Side-chain requirements for a minibinder against a Flammeovirga DUF4174 protein

A binder at this site must cover a broad nonpolar surface, formed by helices, strands and proline-rich loops, without stranding the charged groups around its edge. The target is a DUF4174 domain-containing protein from Flammeovirga, and the binder is an 81-residue helical design. All structures here are models, and every stated effect on binding comes from a computed interface score rather than an experiment.

Target sequence: MKYFTFLVFFLLANSLLAQDNESQRFLQRGDTIFPIELRDLKNKPYVTPGIGEKVLLIFYPDPDNPHQNDEFVTESKQWKFPLDEFLAYGIVNLKDTPLPNPIIRFMLRMLRKRSKREANALVLTDPKGTLQKEWNTGDCNNAITILLVDKTGEVLFFKAGKLTKEETNFVIKEICDHLTTCHKMTPEEMKEFELDD

Starting binder sequence: GKKKKKKKKKLNKSIKAAIDLAQYIYIFINFFGSSKKIKKKFEKFIDYLEKLLEEYQKKGKEVDAKDIEELLLEFFEYLDK

Each candidate is compared with the parent, the best design so far. Substitutions are always in the binder, and residues in three-letter form belong to the target unless marked otherwise.

1. Glutamate 69, on helix 3 and without a steady target contact, is changed to methionine. The predicted gain is large, and this candidate becomes the parent. The methionine packs against Ile103 and Phe106, probably extending the interface over a nonpolar patch ill suited to a carboxylate.

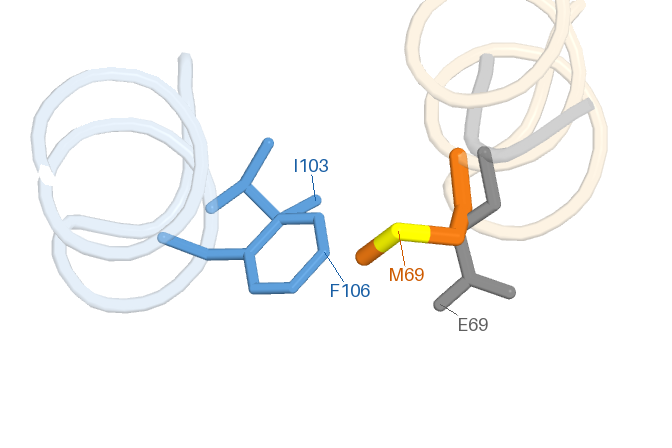
Glutamate 69 to methionine beside Ile103 and Phe106, with the old side chain gray, the new one orange and target residues blue. Dashes in these pictures mark polar contacts in a single prediction; the text counts only contacts that most of the models share.

2. Helix 1 receives phenylalanine 28 to valine, isoleucine 29 to lysine and phenylalanine 31 to tyrosine. Position 28 contacts Leu108, Leu111 and Val123, among others; 29 grazes Glu118; and 31 meets Phe59, Val73 and Ile144. The candidate is expected to be a weaker binder. The tyrosine keeps its partners and the lysine pairs with Glu118, but the valine scarcely reaches the target, so lost packing is a plausible cause.

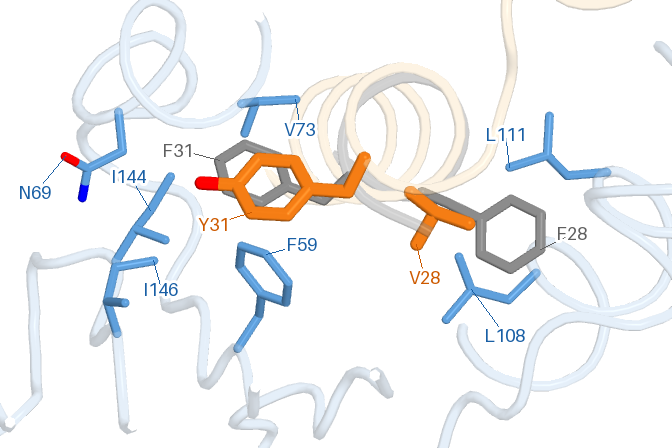
Phenylalanine 31 to tyrosine and phenylalanine 28 to valine, with Phe59, Val73, Leu108 and Leu111.

3. Tyrosine 24 to histidine accompanies phenylalanine 28 to tyrosine and phenylalanine 76 to isoleucine. Position 24 hydrogen-bonds to the Asn93 backbone amid nonpolar residues, 28 lies against Leu108 and Val123, and 76 covers Met107, Met110 and Leu111. A large predicted loss follows, with no reliable binding pose. Disturbing three aromatic contacts may be too much, though their shares cannot be separated.

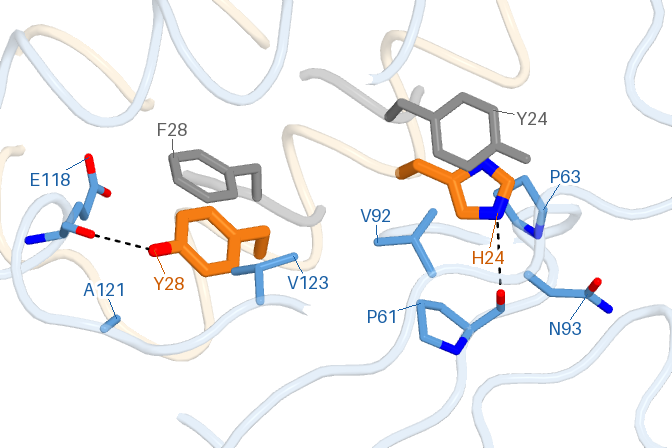
Tyrosine 24 to histidine and phenylalanine 28 to tyrosine, with Pro63, Val92, Asn93 and Val123.

4. This candidate combines lysine 13 to glutamate, phenylalanine 32 to isoleucine and aspartate 80 to serine. The original residues respectively brush Pro98, rest on Gly90 and Val123, and form a salt bridge with Arg114. It is far inferior by the score and cannot be placed confidently. The removed salt bridge and the branching at 32 are both possible causes.

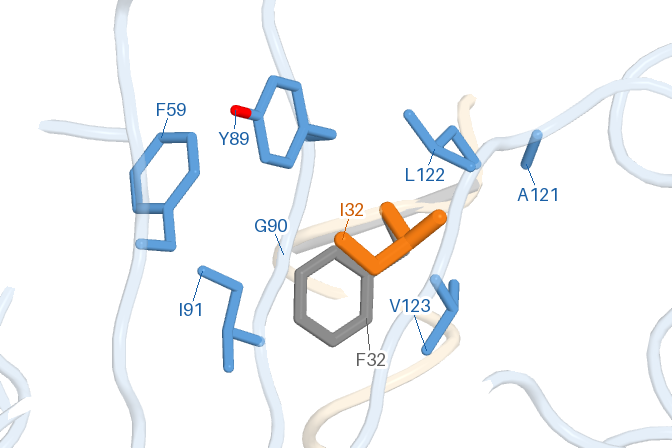
Phenylalanine 32 to isoleucine near Tyr89, Gly90 and Val123.

5. Aspartate 20 to arginine joins serine 35 to alanine and leucine 73 to phenylalanine. The aspartate hydrogen-bonds to Thr97 near the like-charged Asp64, the serine bonds to Asp197, and the leucine touches Phe106. Predicted binding is much weaker. The arginine bridges to Asp62 and Asp64, but the Thr97 bond disappears, as does the salt bridge from binder Lys16 to Asp64. The new charge pairs may simply displace useful contacts, although the other substitutions could contribute.

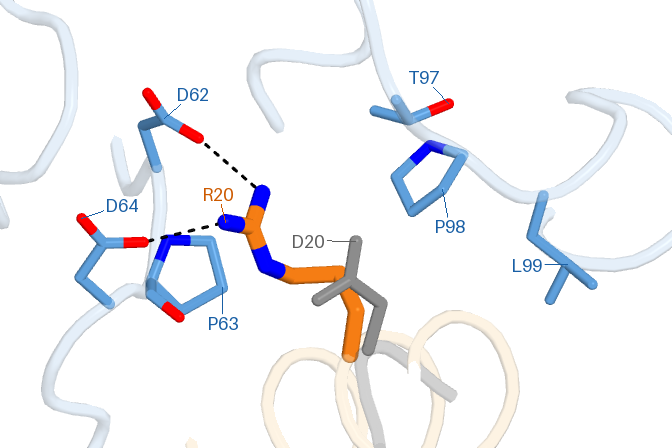
Aspartate 20 to arginine among Asp62, Asp64, Thr97 and Pro98.

6. Leucine 72, which packs against Met107 from helix 3, is changed to valine. The score is essentially unchanged, and the parent stays. Valine touches both Phe106 and Met107, suggesting that a smaller aliphatic group suffices.

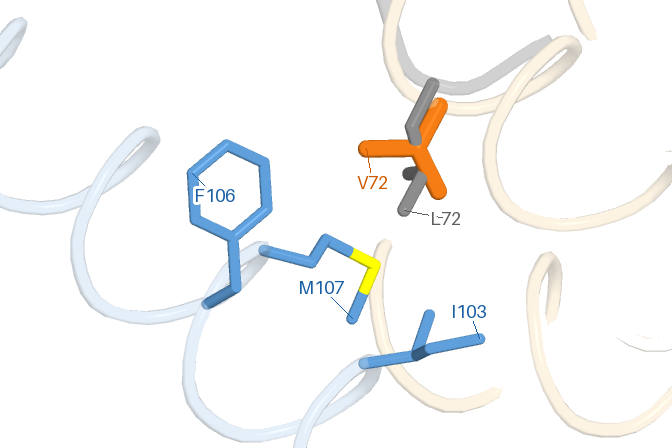
Leucine 72 to valine beside Phe106 and Met107.

7. Aspartate 80 to tryptophan replaces the salt-bridge partner of Arg114. The result is a predicted loss. The ring lies on Met110, Lys113 and Arg114, but this packing apparently fails to repay the lost ion pair and the nonpolar contacts that lapse at binder positions 28, 31 and 69.

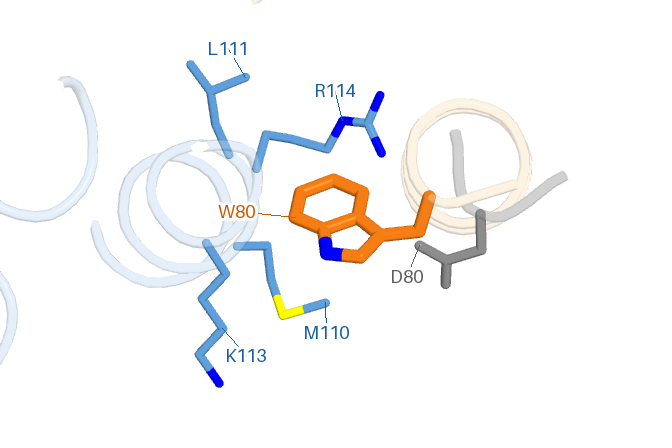
Aspartate 80 to tryptophan beside Met110, Lys113 and Arg114.

8. The substitutions are phenylalanine 31 to leucine, isoleucine 38 to glutamine and isoleucine 68 to histidine. Position 31 contacts Phe59, Val73 and Ile144; 38 contacts Arg114; and 68 contacts Leu99 and Ile103. A much weaker binder is expected, and no dependable pose emerges. Each change reduces nonpolar surface, so any could be responsible.

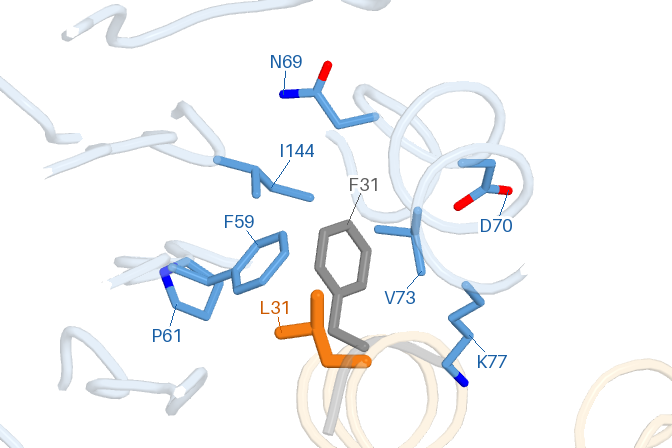
Phenylalanine 31 to leucine near Phe59, Val73 and Ile144.

9. Phenylalanine 32, which rests on Gly90 and Val123 at the end of helix 1, is changed to leucine. The candidate is far superior by the score and becomes the parent. Leucine instead packs against Leu111, Arg112 and Glu118, while its backbone hydrogen-bonds to Ser115. The smaller side chain may let the helix end settle against this neighboring surface.

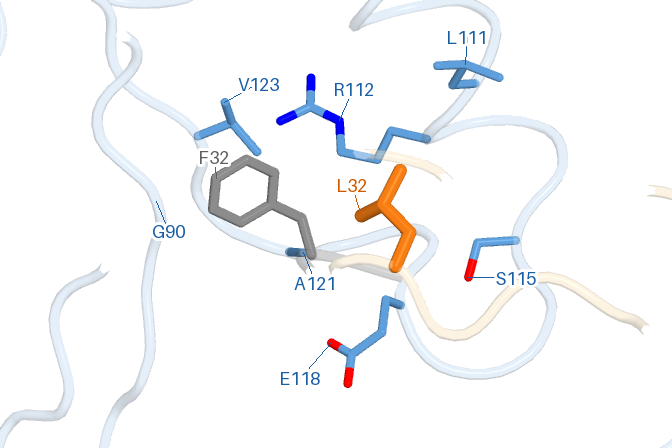
Phenylalanine 32 to leucine, with Gly90, Leu111, Arg112, Ser115 and Glu118.

10. Asparagine 12 to aspartate and lysine 58 to aspartate alter positions without steady target contacts, while glutamine 23 to asparagine shortens a residue lying on Pro63 and Pro66. Predicted binding hardly moves, and none is retained. The asparagine keeps both prolines and bonds to the Pro63 backbone; the aspartates still lack steady partners.

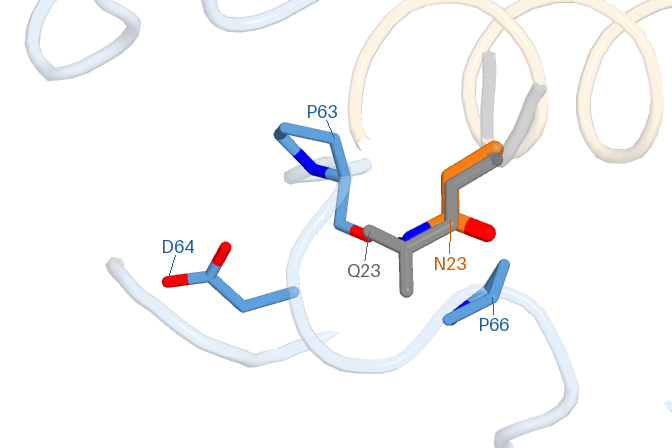
Glutamine 23 to asparagine beside Pro63, Asp64 and Pro66.

11. Asparagine 30, hydrogen-bonded to Asp70 from helix 1, is changed to arginine. The predicted loss is large, and the model gives no trustworthy pose. Despite its complementary charge, the longer side chain may be hard to accommodate in this parent.

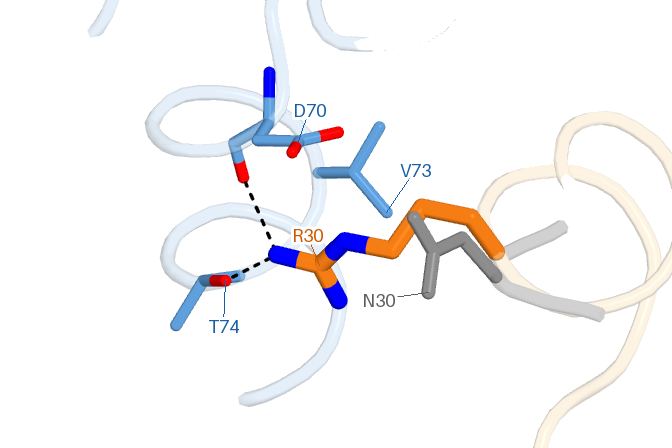
Asparagine 30 to arginine near Asp70, Val73 and Thr74.

12. Glycine 60 to lysine alters a loop residue with no steady target contact. This candidate is expected to bind much more weakly. The lysine finds no partner either, yet binder Tyr24 loses its bond to Asn93 and packing on Pro98 lapses. The effect is presumably indirect, perhaps because the loop needs a backbone conformation that favors glycine.

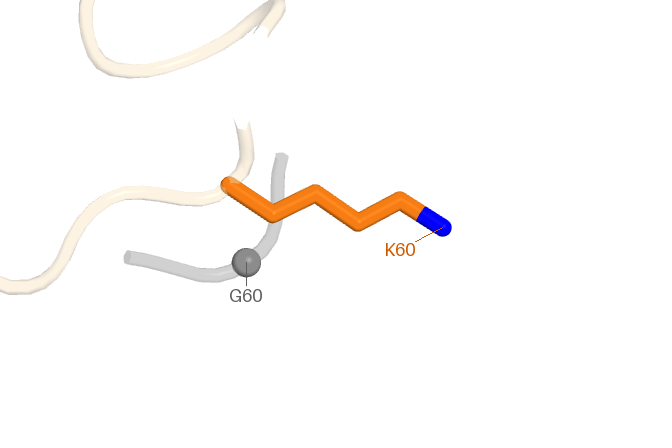
Glycine 60 to lysine, with no target residue close enough to be drawn.

13. Helix 1 takes leucine 21 to phenylalanine, tyrosine 26 to phenylalanine and leucine 32 to valine. Position 21 touches Leu99, 26 hydrogen-bonds to His67 and Asp70, and 32 meets Leu111, Arg112 and Glu118. By the score the candidate is markedly inferior, and its pose is unresolved. Removing the hydroxyl, crowding Leu99 and shortening residue 32 could each matter.

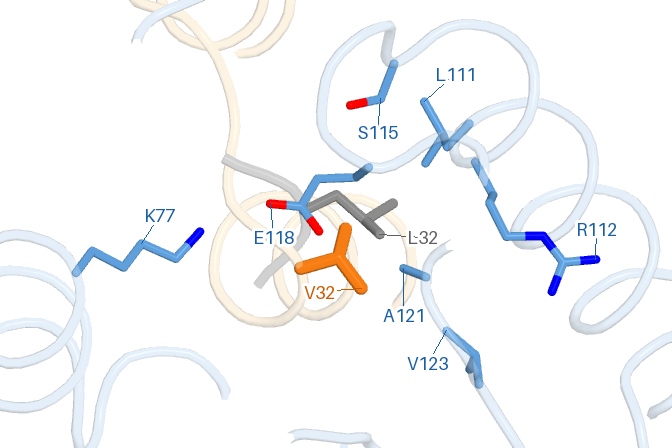
Leucine 32 to valine near Leu111, Arg112 and Glu118.

14. Lysine 13 to arginine, at Pro98, is combined with isoleucine 68 to leucine, at Leu99 and Ile103, and leucine 72 to valine, at Phe106 and Met107. The candidate is expected to be a stronger binder and becomes the parent. All three positions keep their partners, while binder Asp20 gains contacts with Pro63 and Thr97. A subtle reseating may explain the gain, but no single substitution can be credited; valine 72 alone was neutral in an earlier parent.

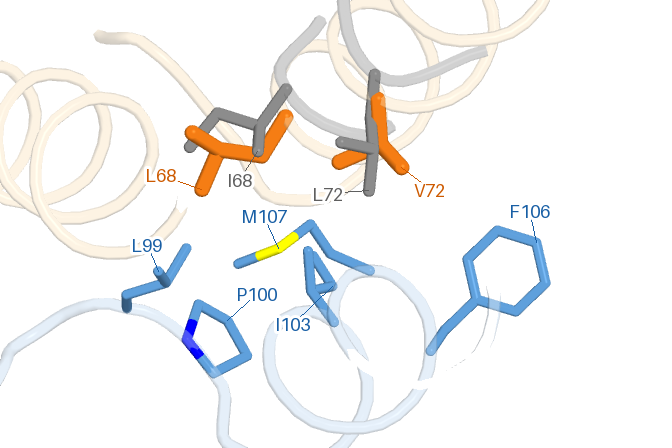
Leucine 72 to valine and isoleucine 68 to leucine, with Leu99, Ile103, Phe106 and Met107.

15. Glutamine 23, against Pro63 and Pro66, is changed to asparagine on its own. The score is about level, so glutamine remains. The bond to the Pro63 backbone appears again, perhaps merely replacing one with water.

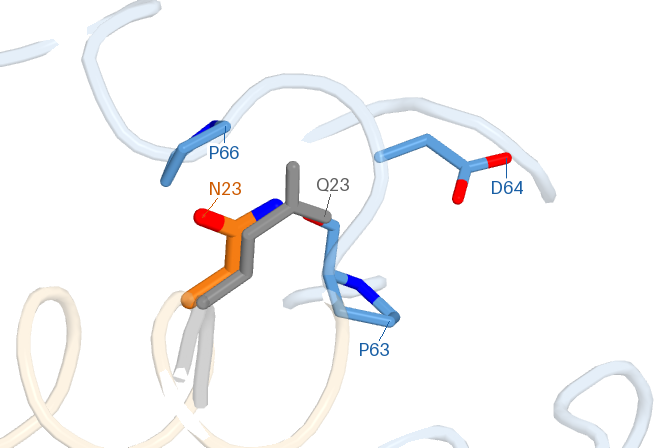
Glutamine 23 to asparagine near Pro63 and Pro66.

16. Aspartate 20 to asparagine neutralizes a residue that lies near Asp64, packs against Pro63 and Leu99, and hydrogen-bonds to Thr97. A large loss is predicted. Only the Leu99 contact survives, and binder Arg13 and Lys16 leave Pro98. As with arginine here, the Thr97 bond is lost, suggesting that it matters more than the nearby repulsion.

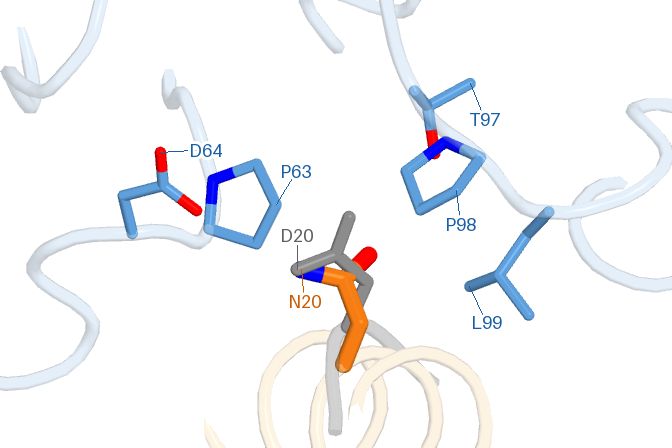
Aspartate 20 to asparagine among Pro63, Asp64, Thr97 and Leu99.

17. Phenylalanine 31, now against Phe59, Tyr89 and Gly90 with its backbone bonded to Lys77, is changed to aspartate. The candidate is expected to be a far weaker binder and has no credible pose. A short, charged group probably leaves this nonpolar pocket unfilled and is costly to bury.

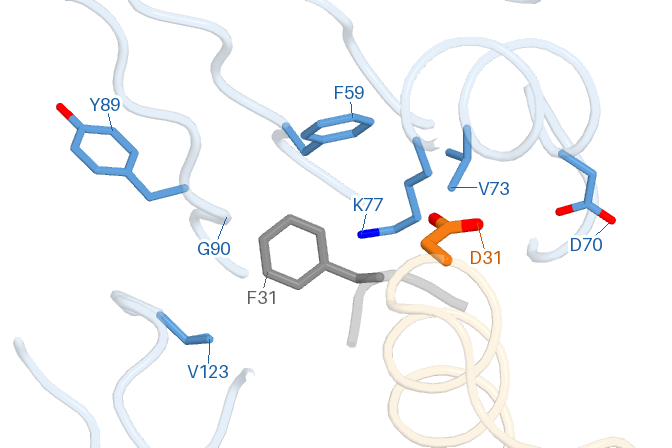
Phenylalanine 31 to aspartate, overlaid on the parent's pose, with Phe59, Lys77, Tyr89 and Gly90.

18. Lysine 2 to threonine and serine 34 to aspartate, both without steady target contacts, accompany asparagine 30 to arginine, which replaces the hydrogen-bond partner of Asp70. Predicted binding is comparable, and the parent stands. The arginine forms a salt bridge with Asp70, packs against Val73 and bonds to Thr74, while the aspartate grazes Leu111 and Ser115. Arginine can therefore fit, although the contacts do not reveal whether the different parent or the companion substitutions permit it.

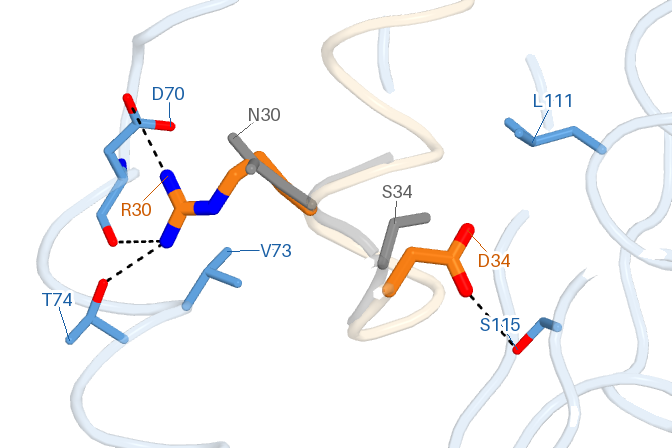
Asparagine 30 to arginine and serine 34 to aspartate, with Asp70, Thr74, Leu111 and Ser115.

The best design overall is candidate 14, which is far superior to the start by the score and has a confidently modelled interface. It carries arginine 13, leucine 32, leucine 68, methionine 69 and valine 72.

Final binder sequence: GKKKKKKKKKLNRSIKAAIDLAQYIYIFINFLGSSKKIKKKFEKFIDYLEKLLEEYQKKGKEVDAKDLMELVLEFFEYLDK

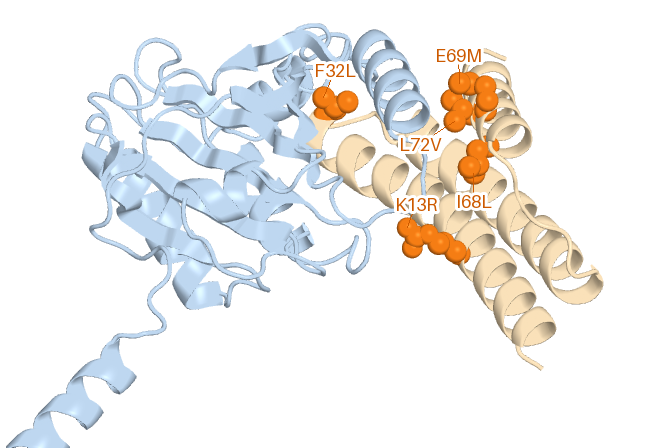
The final complex, with the target pale blue, the binder pale orange and side chains that differ from the start as orange spheres.

The predictions favor a nonpolar center built from two binder helices. Helix 1 supplies aromatic rings at 24, 28 and 31, the last against Phe59, and leucine rather than phenylalanine at 32, against Leu111 and Arg112. Helix 3 covers the target from Leu99 to Leu111 with aliphatic residues at 68 and 72, methionine at 69 and phenylalanine at 76. The rings at 24, 28 and 76 were altered only in combinations, so their individual weights are uncertain.

At the rim, the models favor aspartate 20 for Thr97 and aspartate 80 for Arg114, and they retain tyrosine 26 for His67 and Asp70. Either amide serves at 23, and asparagine is the safer choice at 30. The predictions argue against charge at 31, against replacing glycine 60 with lysine, and against assuming that an added salt bridge compensates for lost packing or hydrogen bonds.